The target is Protein yippee-like, from Bacteria candidate phyla.

Target sequence: MANIKFKSDKYKKSRGGYSRLLDIQCAKCGEHLFFYQKDGPGILKRMYLDRIYESDKYSKLENKALKTIPQLVCLKCNELLGVPYIYQKEDRLAFRLFVGGITKKIVKSK

Starting binder sequence: GELNEALARRDERMSRAAYRLVRDIMEYRLDELDSPAIQREIERLFVIGNRYYNRARRYRGLMTEEDEQLEAENQ

Here is the predicted structure of the unmutated complex.
Amino acid sequence: MANIKFKSDKYKKSRGGYSRLLDIQCAKCGEHLFFYQKDGPGILKRMYLDRIYESDKYSKLENKALKTIPQLVCLKCNELLGVPYIYQKEDRLAFRLFVGGITKKIVKSK
Amino acid sequence: GELNEALARRDERMSRAAYRLVRDIMEYRLDELDSPAIQREIERLFVIGNRYYNRARRYRGLMTEEDEQLEAENQ
């Protein structure tokens, strides 16, 4: 779980230059979904597909065609949590999140 | 009060309606999902839905300081 090596991109500095690992959970049922690398401060409006870790269903989708990406649903209760789309500002695949669908906790690394 | 709860229920319906339109795009217009116009429409519908969701919570007195910061950043 704590062996995740953070990725970097050309936008990281504009987002504060640091990253945190988040434990992503369904807000309705509490089921752990996966870990997510969040760059910088701010709210979680979207999750970039290349920053999702440790999910058989949702990791490693960042190079797939948009139309083949499944909707983000809770693995236990099937609550719809987000939809795939292209974030135009960074030309990047992401899940756009429905408000209130997830909770997150910062994972202490090291 | 009673008026605030009625307004909250109305705003919840408005939020669910906006999110239903997102689901309709995913169900009926998946082949258009790559279109920049459809991508912009999805984002607009999320902004609308989130705004009504938070306003409903505000009528019920459920908004926290973090929630208010979240809404301000979504504008």
């Amino acid at each position: 779980m704590a062996n995740i090596k953070f990725k970097s991109d050309k936008y990281k500095k504009s987002r504060g230059g640091y990253s945190r690992l988040l434990d992503i959970q369904c807000a309705k049922c509490g089921e752990h979904l996966f870990f997510y690398q969040k760059d910088g401060p701010g709210i979680l409006k979207r999750m970039y597909l290349d920053r999702i870790y440790e999910s058989d269903k949702y990791s490693k989708l960042e190079n797939k065609a948009l139309k083949t990406i499944p909707q983000l649903v809770c693995l236990k209760c099937n609550e719809l949590l987000g939809v795939p789309y292209i974030y135009q500002k960074e030309d990047r695949l992401a899940f756009r999140l429905f408000v209130g669908g997830i909770t997150k906790k910062i994972v202490k690394s090291k | 009060g009673e008026l605030n709860e009625a307004l909250a229920r109305r705003d919840e319906r408005m939020s669910r309606a906006a999110y239903r339109l997102v689901r309709d795009i995913m169900e009926y217009r998946l082949d258009e999902l790559d279109s920049p116009a459809i991508q912009r429409e999805i984002e607009r519908l999320f902004v609308i839905g989130n705004r009504y969701y938070n306003r409903a919570r505000r009528y019920r007195g459920l908004m926290t300081e973090e929630d208010e910061q979240l809404e301000a950043e979504n504008q």

All structures and mutation effects here come from computation, not from experiment.

The first variant puts leucine in place of Val22 and tyrosine in place of Asn50 in the binder, where the original residues rest on target Val83 and Val99, respectively. With these mutations, predicted binding weakens relative to the starting design, which remains the current lead. No reliable pose emerges, so neither mutation can be singled out.

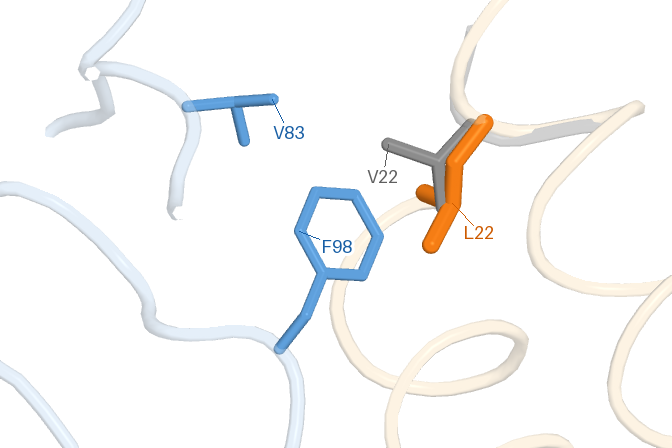
Leucine (orange) in place of binder Val22 (gray) beside target Val83 and Phe98 (blue), with the variant laid onto the earlier design's pose. Each close-up shows one of several predicted models, with close polar atoms joined by dashes; the description keeps to bonds found in a majority of the models.

Histidine in place of Phe46 comes with aspartate in place of Glu73. Phe46, on binder helix 2, lies against target Val83, Arg96, Leu97 and Phe98, while Glu73 on helix 3 grazes target Gly42. Binding probably deteriorates. The pose is uncertain, but polar histidine may suit this largely hydrophobic patch poorly.

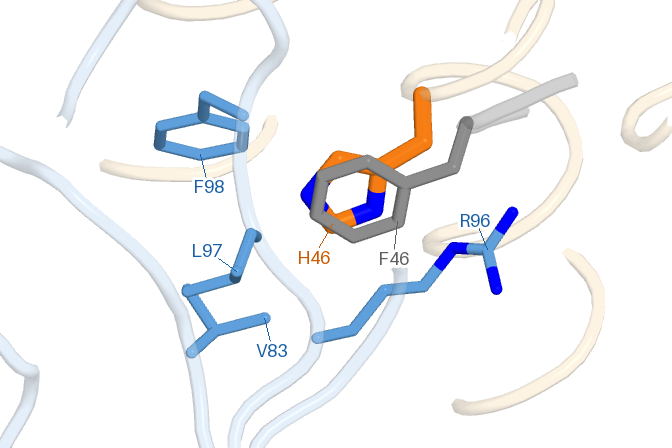
Histidine in place of binder Phe46, with target Val83, Arg96, Leu97 and Phe98.

Tryptophan in place of Val22 alters only the helix 1 contact with target Val83. The binder's predicted grip loosens. No dependable pose results; as with leucine, the larger side chain may lack room.

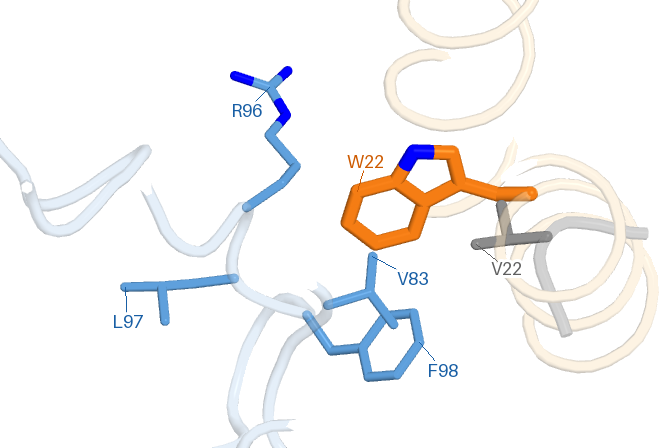
Tryptophan in place of binder Val22, with target Val83, Arg96, Leu97 and Phe98.

Glutamine in place of Met26 accompanies alanine in place of Glu66. Met26 on binder helix 1 covers target Val83 and Pro84, whereas Glu66 on helix 3 has no lasting contact. Computed affinity falls. The binder cannot be placed with confidence, though a polar amide plausibly covers these nonpolar residues less well.

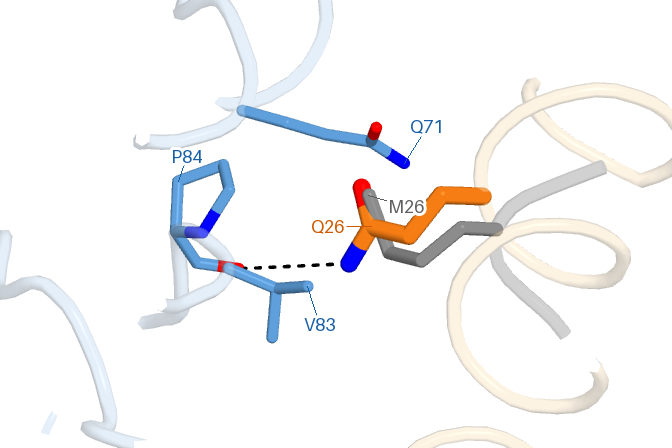
Glutamine in place of binder Met26, with target Gln71, Val83 and Pro84.

Alanine in place of Met26 changes the same contact, now with threonine in place of Leu70, a helix 3 residue touching target Ile43. Modelled binding weakens. The pose is again unresolved, and lost hydrophobic surface at either position could be responsible.

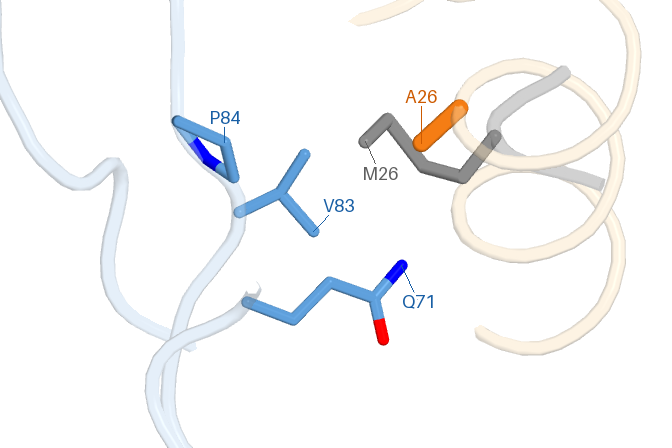
Alanine in place of binder Met26, with target Gln71, Val83 and Pro84.

Tyrosine in place of Met26 is a single mutation facing target Val83 and Pro84. Binding probably improves greatly, and this variant becomes the current lead. Tyr26 keeps both contacts and adds a hydrogen bond to the backbone of target Pro84. Its ring likely preserves the nonpolar packing while its hydroxyl anchors the helix to the target strand.

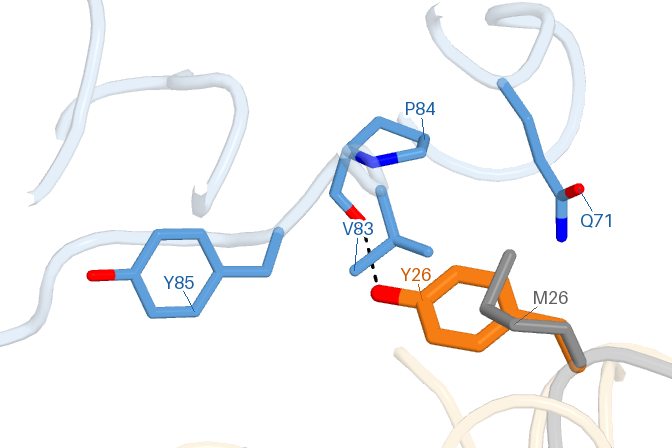
Tyrosine in place of binder Met26, with target Gln71, Val83, Pro84 and Tyr85.

Arginine in place of Tyr26, the partner of target Val83 and Pro84, is paired with glutamate in place of Ala72, which has no steady contact. The predicted grip loosens sharply against the current lead. Arg26 touches target Gln71 and Pro84 and hydrogen-bonds to the Ile69 backbone, giving up Val83 and the Pro84 bond. Binder Gln39 also loses target Tyr85 and Ile86. Glu72 stays out of the interface, making arginine the likelier cause.

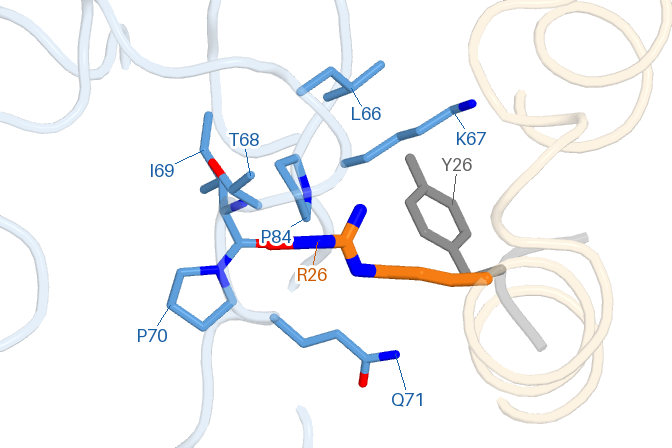
Arginine in place of binder Tyr26, with target residues including Ile69, Gln71 and Pro84.

Methionine in place of Tyr26 restores the starting residue opposite target Val83 and Pro84, alongside glutamine in place of Asn74, which hydrogen-bonds to target Lys45. Expected affinity falls steeply. No reliable pose is available, but losing tyrosine fits the earlier comparison of these two residues.

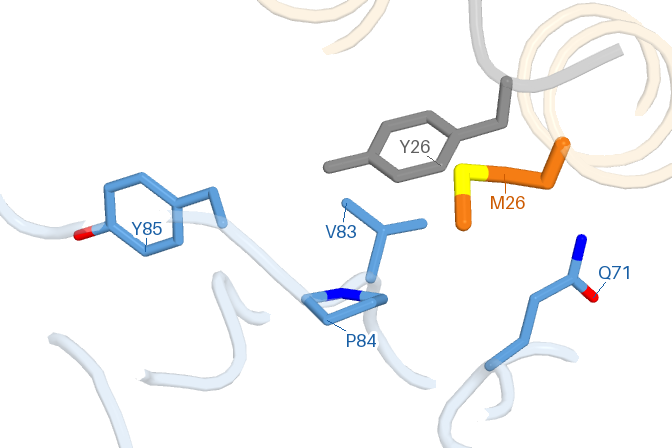
Methionine in place of binder Tyr26, with target Gln71, Val83, Pro84 and Tyr85.

Aspartate in place of Arg23 reverses the charge of a helix 1 residue lying against target Leu80. Predicted binding weakens greatly. Asp23 retains that contact and hydrogen-bonds to target Gln71, and binder Arg16 gains a salt bridge to target Glu79. However, binder Gln39 loses target Tyr85 and Ile86, suggesting that the new contacts come at the expense of helix 2.

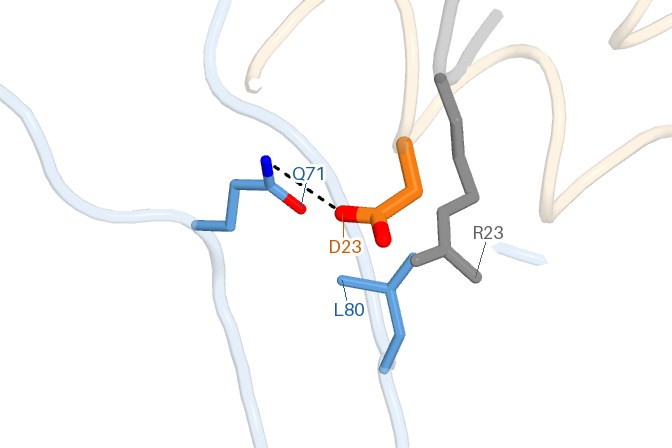
Aspartate in place of binder Arg23, with target Gln71 and Leu80.

Threonine in place of Arg23 and glutamine in place of Tyr53 change the residues touching target Leu80 and Val99, respectively. Binding probably persists about unchanged, and the current lead stays. Thr23 only brushes Leu80, while Gln53 still reaches Val99. Neither original side chain seems essential, although new helix 3 contacts with target Lys45 and Arg96 may offset some loss.

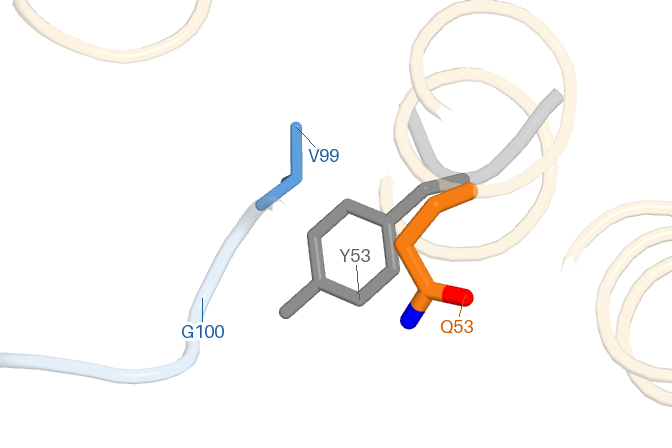
Glutamine in place of binder Tyr53, with target Val99 and Gly100.

Methionine in place of Asp34 comes with glutamate in place of Gln39. Asp34, in a binder loop, skims target Leu66 and Lys67; Gln39 meets target Tyr85, Ile86 and Gln88 and hydrogen-bonds to the Ile86 backbone. The modelled grip loosens markedly. Neither new residue holds a contact, the pose shifts, and binder Tyr26 leaves target Pro84. One possible cause is that glutamate cannot donate a hydrogen bond as glutamine can.

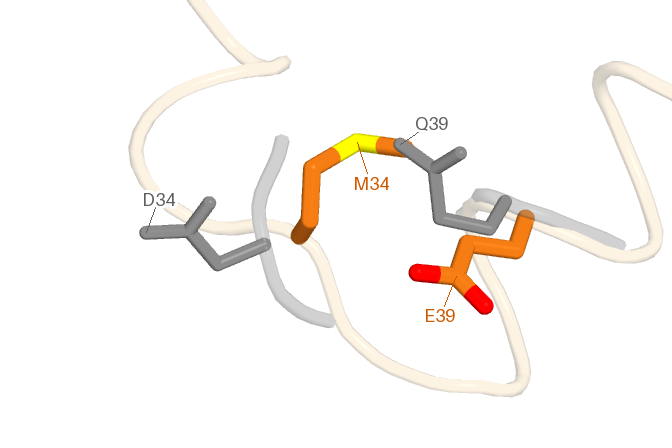
Glutamate in place of binder Gln39 and methionine in place of Asp34, with the old binder laid onto the new pose and no target residue near enough to draw.

Threonine in place of Tyr26 changes the contact with target Val83 and Pro84, and lysine in place of Pro36 changes a glancing one with target Gln88. Computed affinity falls a long way. Thr26 touches target Val83 and hydrogen-bonds to Gln71, but appears too short to reach Pro84. Lys36 finds no steady partner.

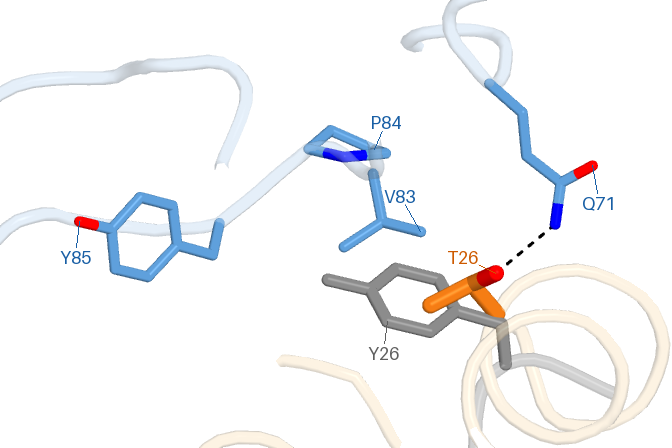
Threonine in place of binder Tyr26, with target Gln71, Val83, Pro84 and Tyr85.

Aspartate in place of Asn50, which rests on target Val99, is combined with glutamine in place of Asn74, which hydrogen-bonds to target Lys45. Predicted binding improves, and both mutations enter the current lead. Asp50 keeps Val99 and forms a salt bridge with target Arg96, while Gln74 hardly reaches Lys45. The new charge pair is the likelier source of the gain, though this variant does not isolate it.

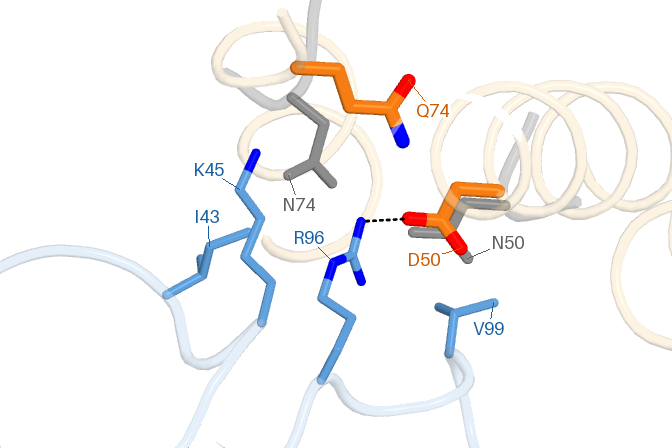
Aspartate in place of binder Asn50 and glutamine in place of Asn74, with target Ile43, Lys45, Arg96 and Val99.

Glutamate in place of Asp50 lengthens the partner of target Arg96 and Val99, and asparagine in place of Gln74 restores the starting residue near target Lys45. Binding probably improves substantially, making this the current lead. Glu50 keeps both contacts and Asn74 regains its hydrogen bond. Binder Glu43 adds a salt bridge to target Arg46, and binder Phe46 recovers target Leu97. The longer acid may let helix 2 settle better. Glu50 is also the only difference from the earlier lead with Tyr26 and Asn50, which supports a benefit of its own.

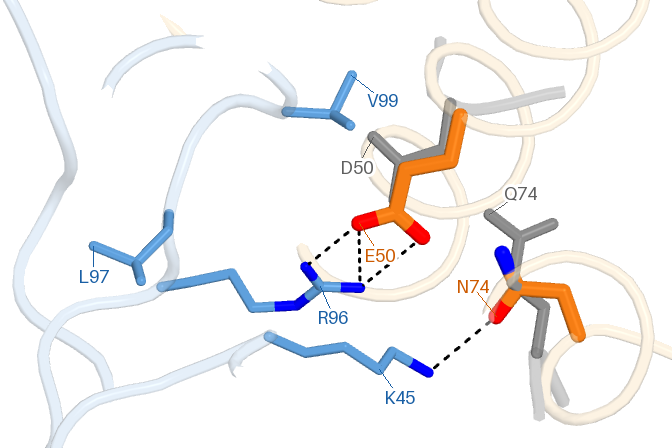
Glutamate in place of binder Asp50 and asparagine in place of Gln74, with target Lys45, Arg96, Leu97 and Val99.

Leucine in place of Gln69 alters a helix 3 contact with target loop residues Gly42 and Ile43. The predicted grip neither tightens nor loosens appreciably, and the mutation is not kept. Leu69 touches only Ile43, so extra hydrophobicity seems to offer little here.

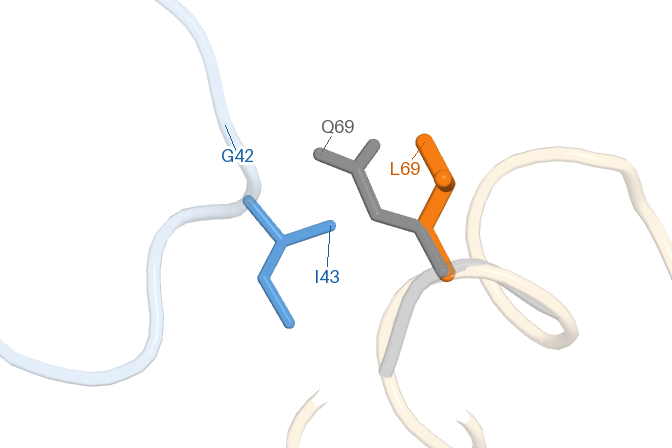
Leucine in place of binder Gln69, with target Gly42 and Ile43.

Tyrosine in place of Phe46 accompanies lysine in place of Glu50. Phe46 sits against target Val83, Arg96, Leu97 and Phe98, and Glu50 against Arg96 and Val99. Expected affinity falls. Tyr46 hydrogen-bonds to the Arg96 backbone but loses Leu97, while Lys50 keeps Val99 without the salt bridge. Both the added hydroxyl and a positive charge near arginine could contribute.

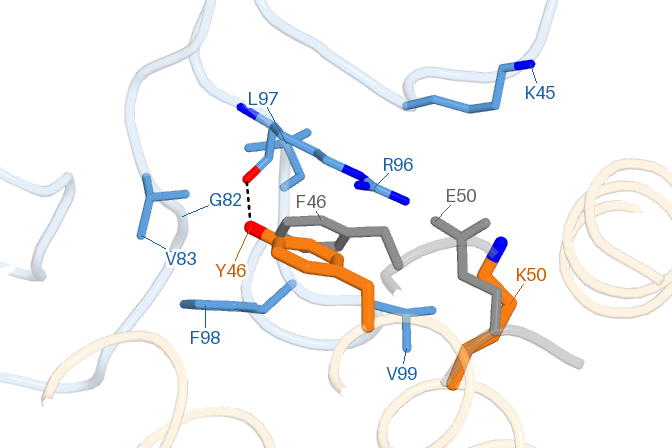
Tyrosine in place of binder Phe46 and lysine in place of Glu50, with target residues including Val83, Arg96, Leu97, Phe98 and Val99.

Aspartate in place of Glu50 shortens the partner of target Arg96 and Val99, together with glutamate in place of Leu70, which touches target Ile43 and Lys45. Modelled binding weakens greatly. Asp50 keeps its contacts, and Glu70 meets target Gly42 and Ile43, hydrogen-bonding to the latter's backbone. Salt bridges from binder Glu43 to target Arg46 and from binder Glu66 to target Lys104 disappear, suggesting that both helices sit less well.

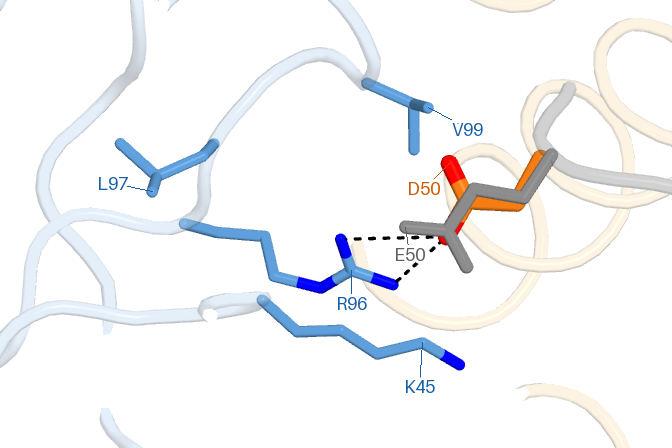
Aspartate in place of binder Glu50, with target Lys45, Arg96, Leu97 and Val99.

Methionine in place of Leu33 changes the helix 1 residue against target Leu66. Binding probably stays much the same, and the current lead is retained. Met33 makes the same contact, so either nonpolar side chain appears adequate.

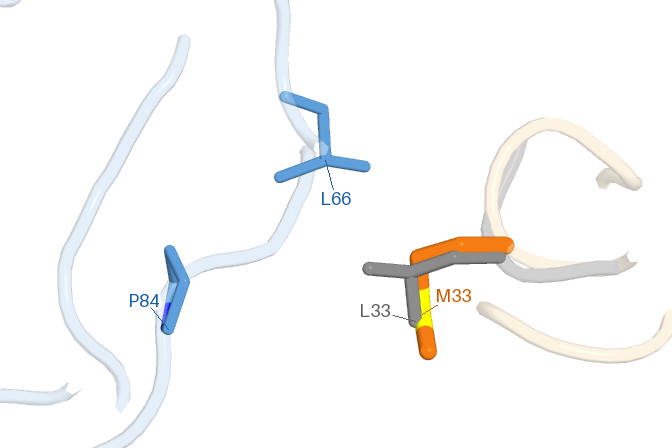
Methionine in place of binder Leu33, with target Leu66 and Pro84.

Methionine in place of Leu33, beside target Leu66, is next joined by tyrosine in place of Phe46, which touches target Val83, Arg96, Leu97 and Phe98. The predicted grip loosens sharply. Tyr46 bonds to the Arg96 backbone but loses Val83, Met33 only grazes target Leu66 and Pro84, and binder Glu43 loses target Arg46 and Tyr85. Since methionine alone is tolerated, the tyrosine hydroxyl likely disturbs the fit, at least in this combination.

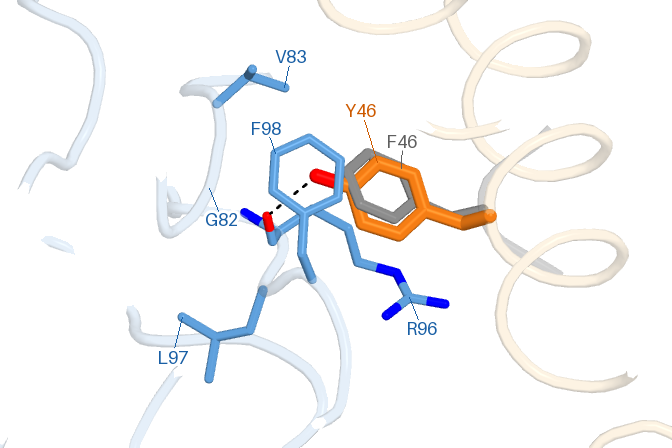
Tyrosine in place of binder Phe46, with target Gly82, Val83, Arg96, Leu97 and Phe98.

The best design overall has tyrosine in place of Met26 and glutamate in place of Asn50. It has a confidently modelled interface and is predicted to bind far better than the start.

Final binder sequence: GELNEALARRDERMSRAAYRLVRDIYEYRLDELDSPAIQREIERLFVIGERYYNRARRYRGLMTEEDEQLEAENQ

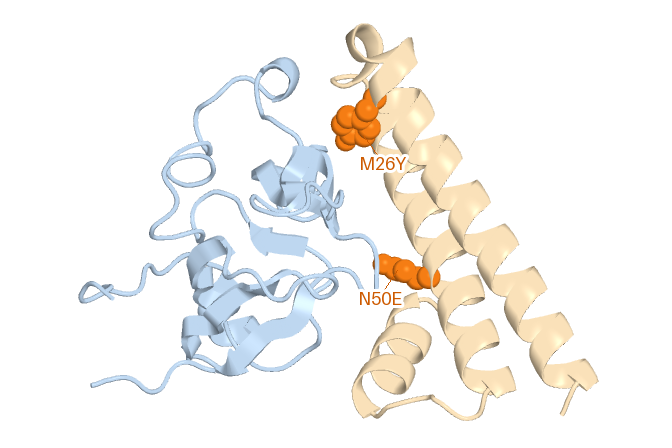
The final complex, with the target pale blue, the binder pale orange and side chains that differ from the start as orange spheres.

The predictions favor a binder that covers the target's hydrophobic strand residues and secures that packing with well-placed polar groups. Binder position 26 does best with tyrosine, which covers target Val83 and Pro84 and bonds to the backbone. Position 46 favors phenylalanine over histidine or tyrosine, although both alternatives come paired with other mutations. Position 50 favors an acid facing target Arg96, preferably glutamate. Around these, the predictions support keeping the binder's small Val22, neutral Gln39 and nonpolar Leu70, while positions 33, 53 and 69 tolerate the replacements tried.

They disfavor bulk at binder position 22, aspartate at 23, and small or flexible polar side chains at 26. An added hydrogen bond is not enough by itself: several variants gain one while losing contacts elsewhere, and are predicted to bind more weakly.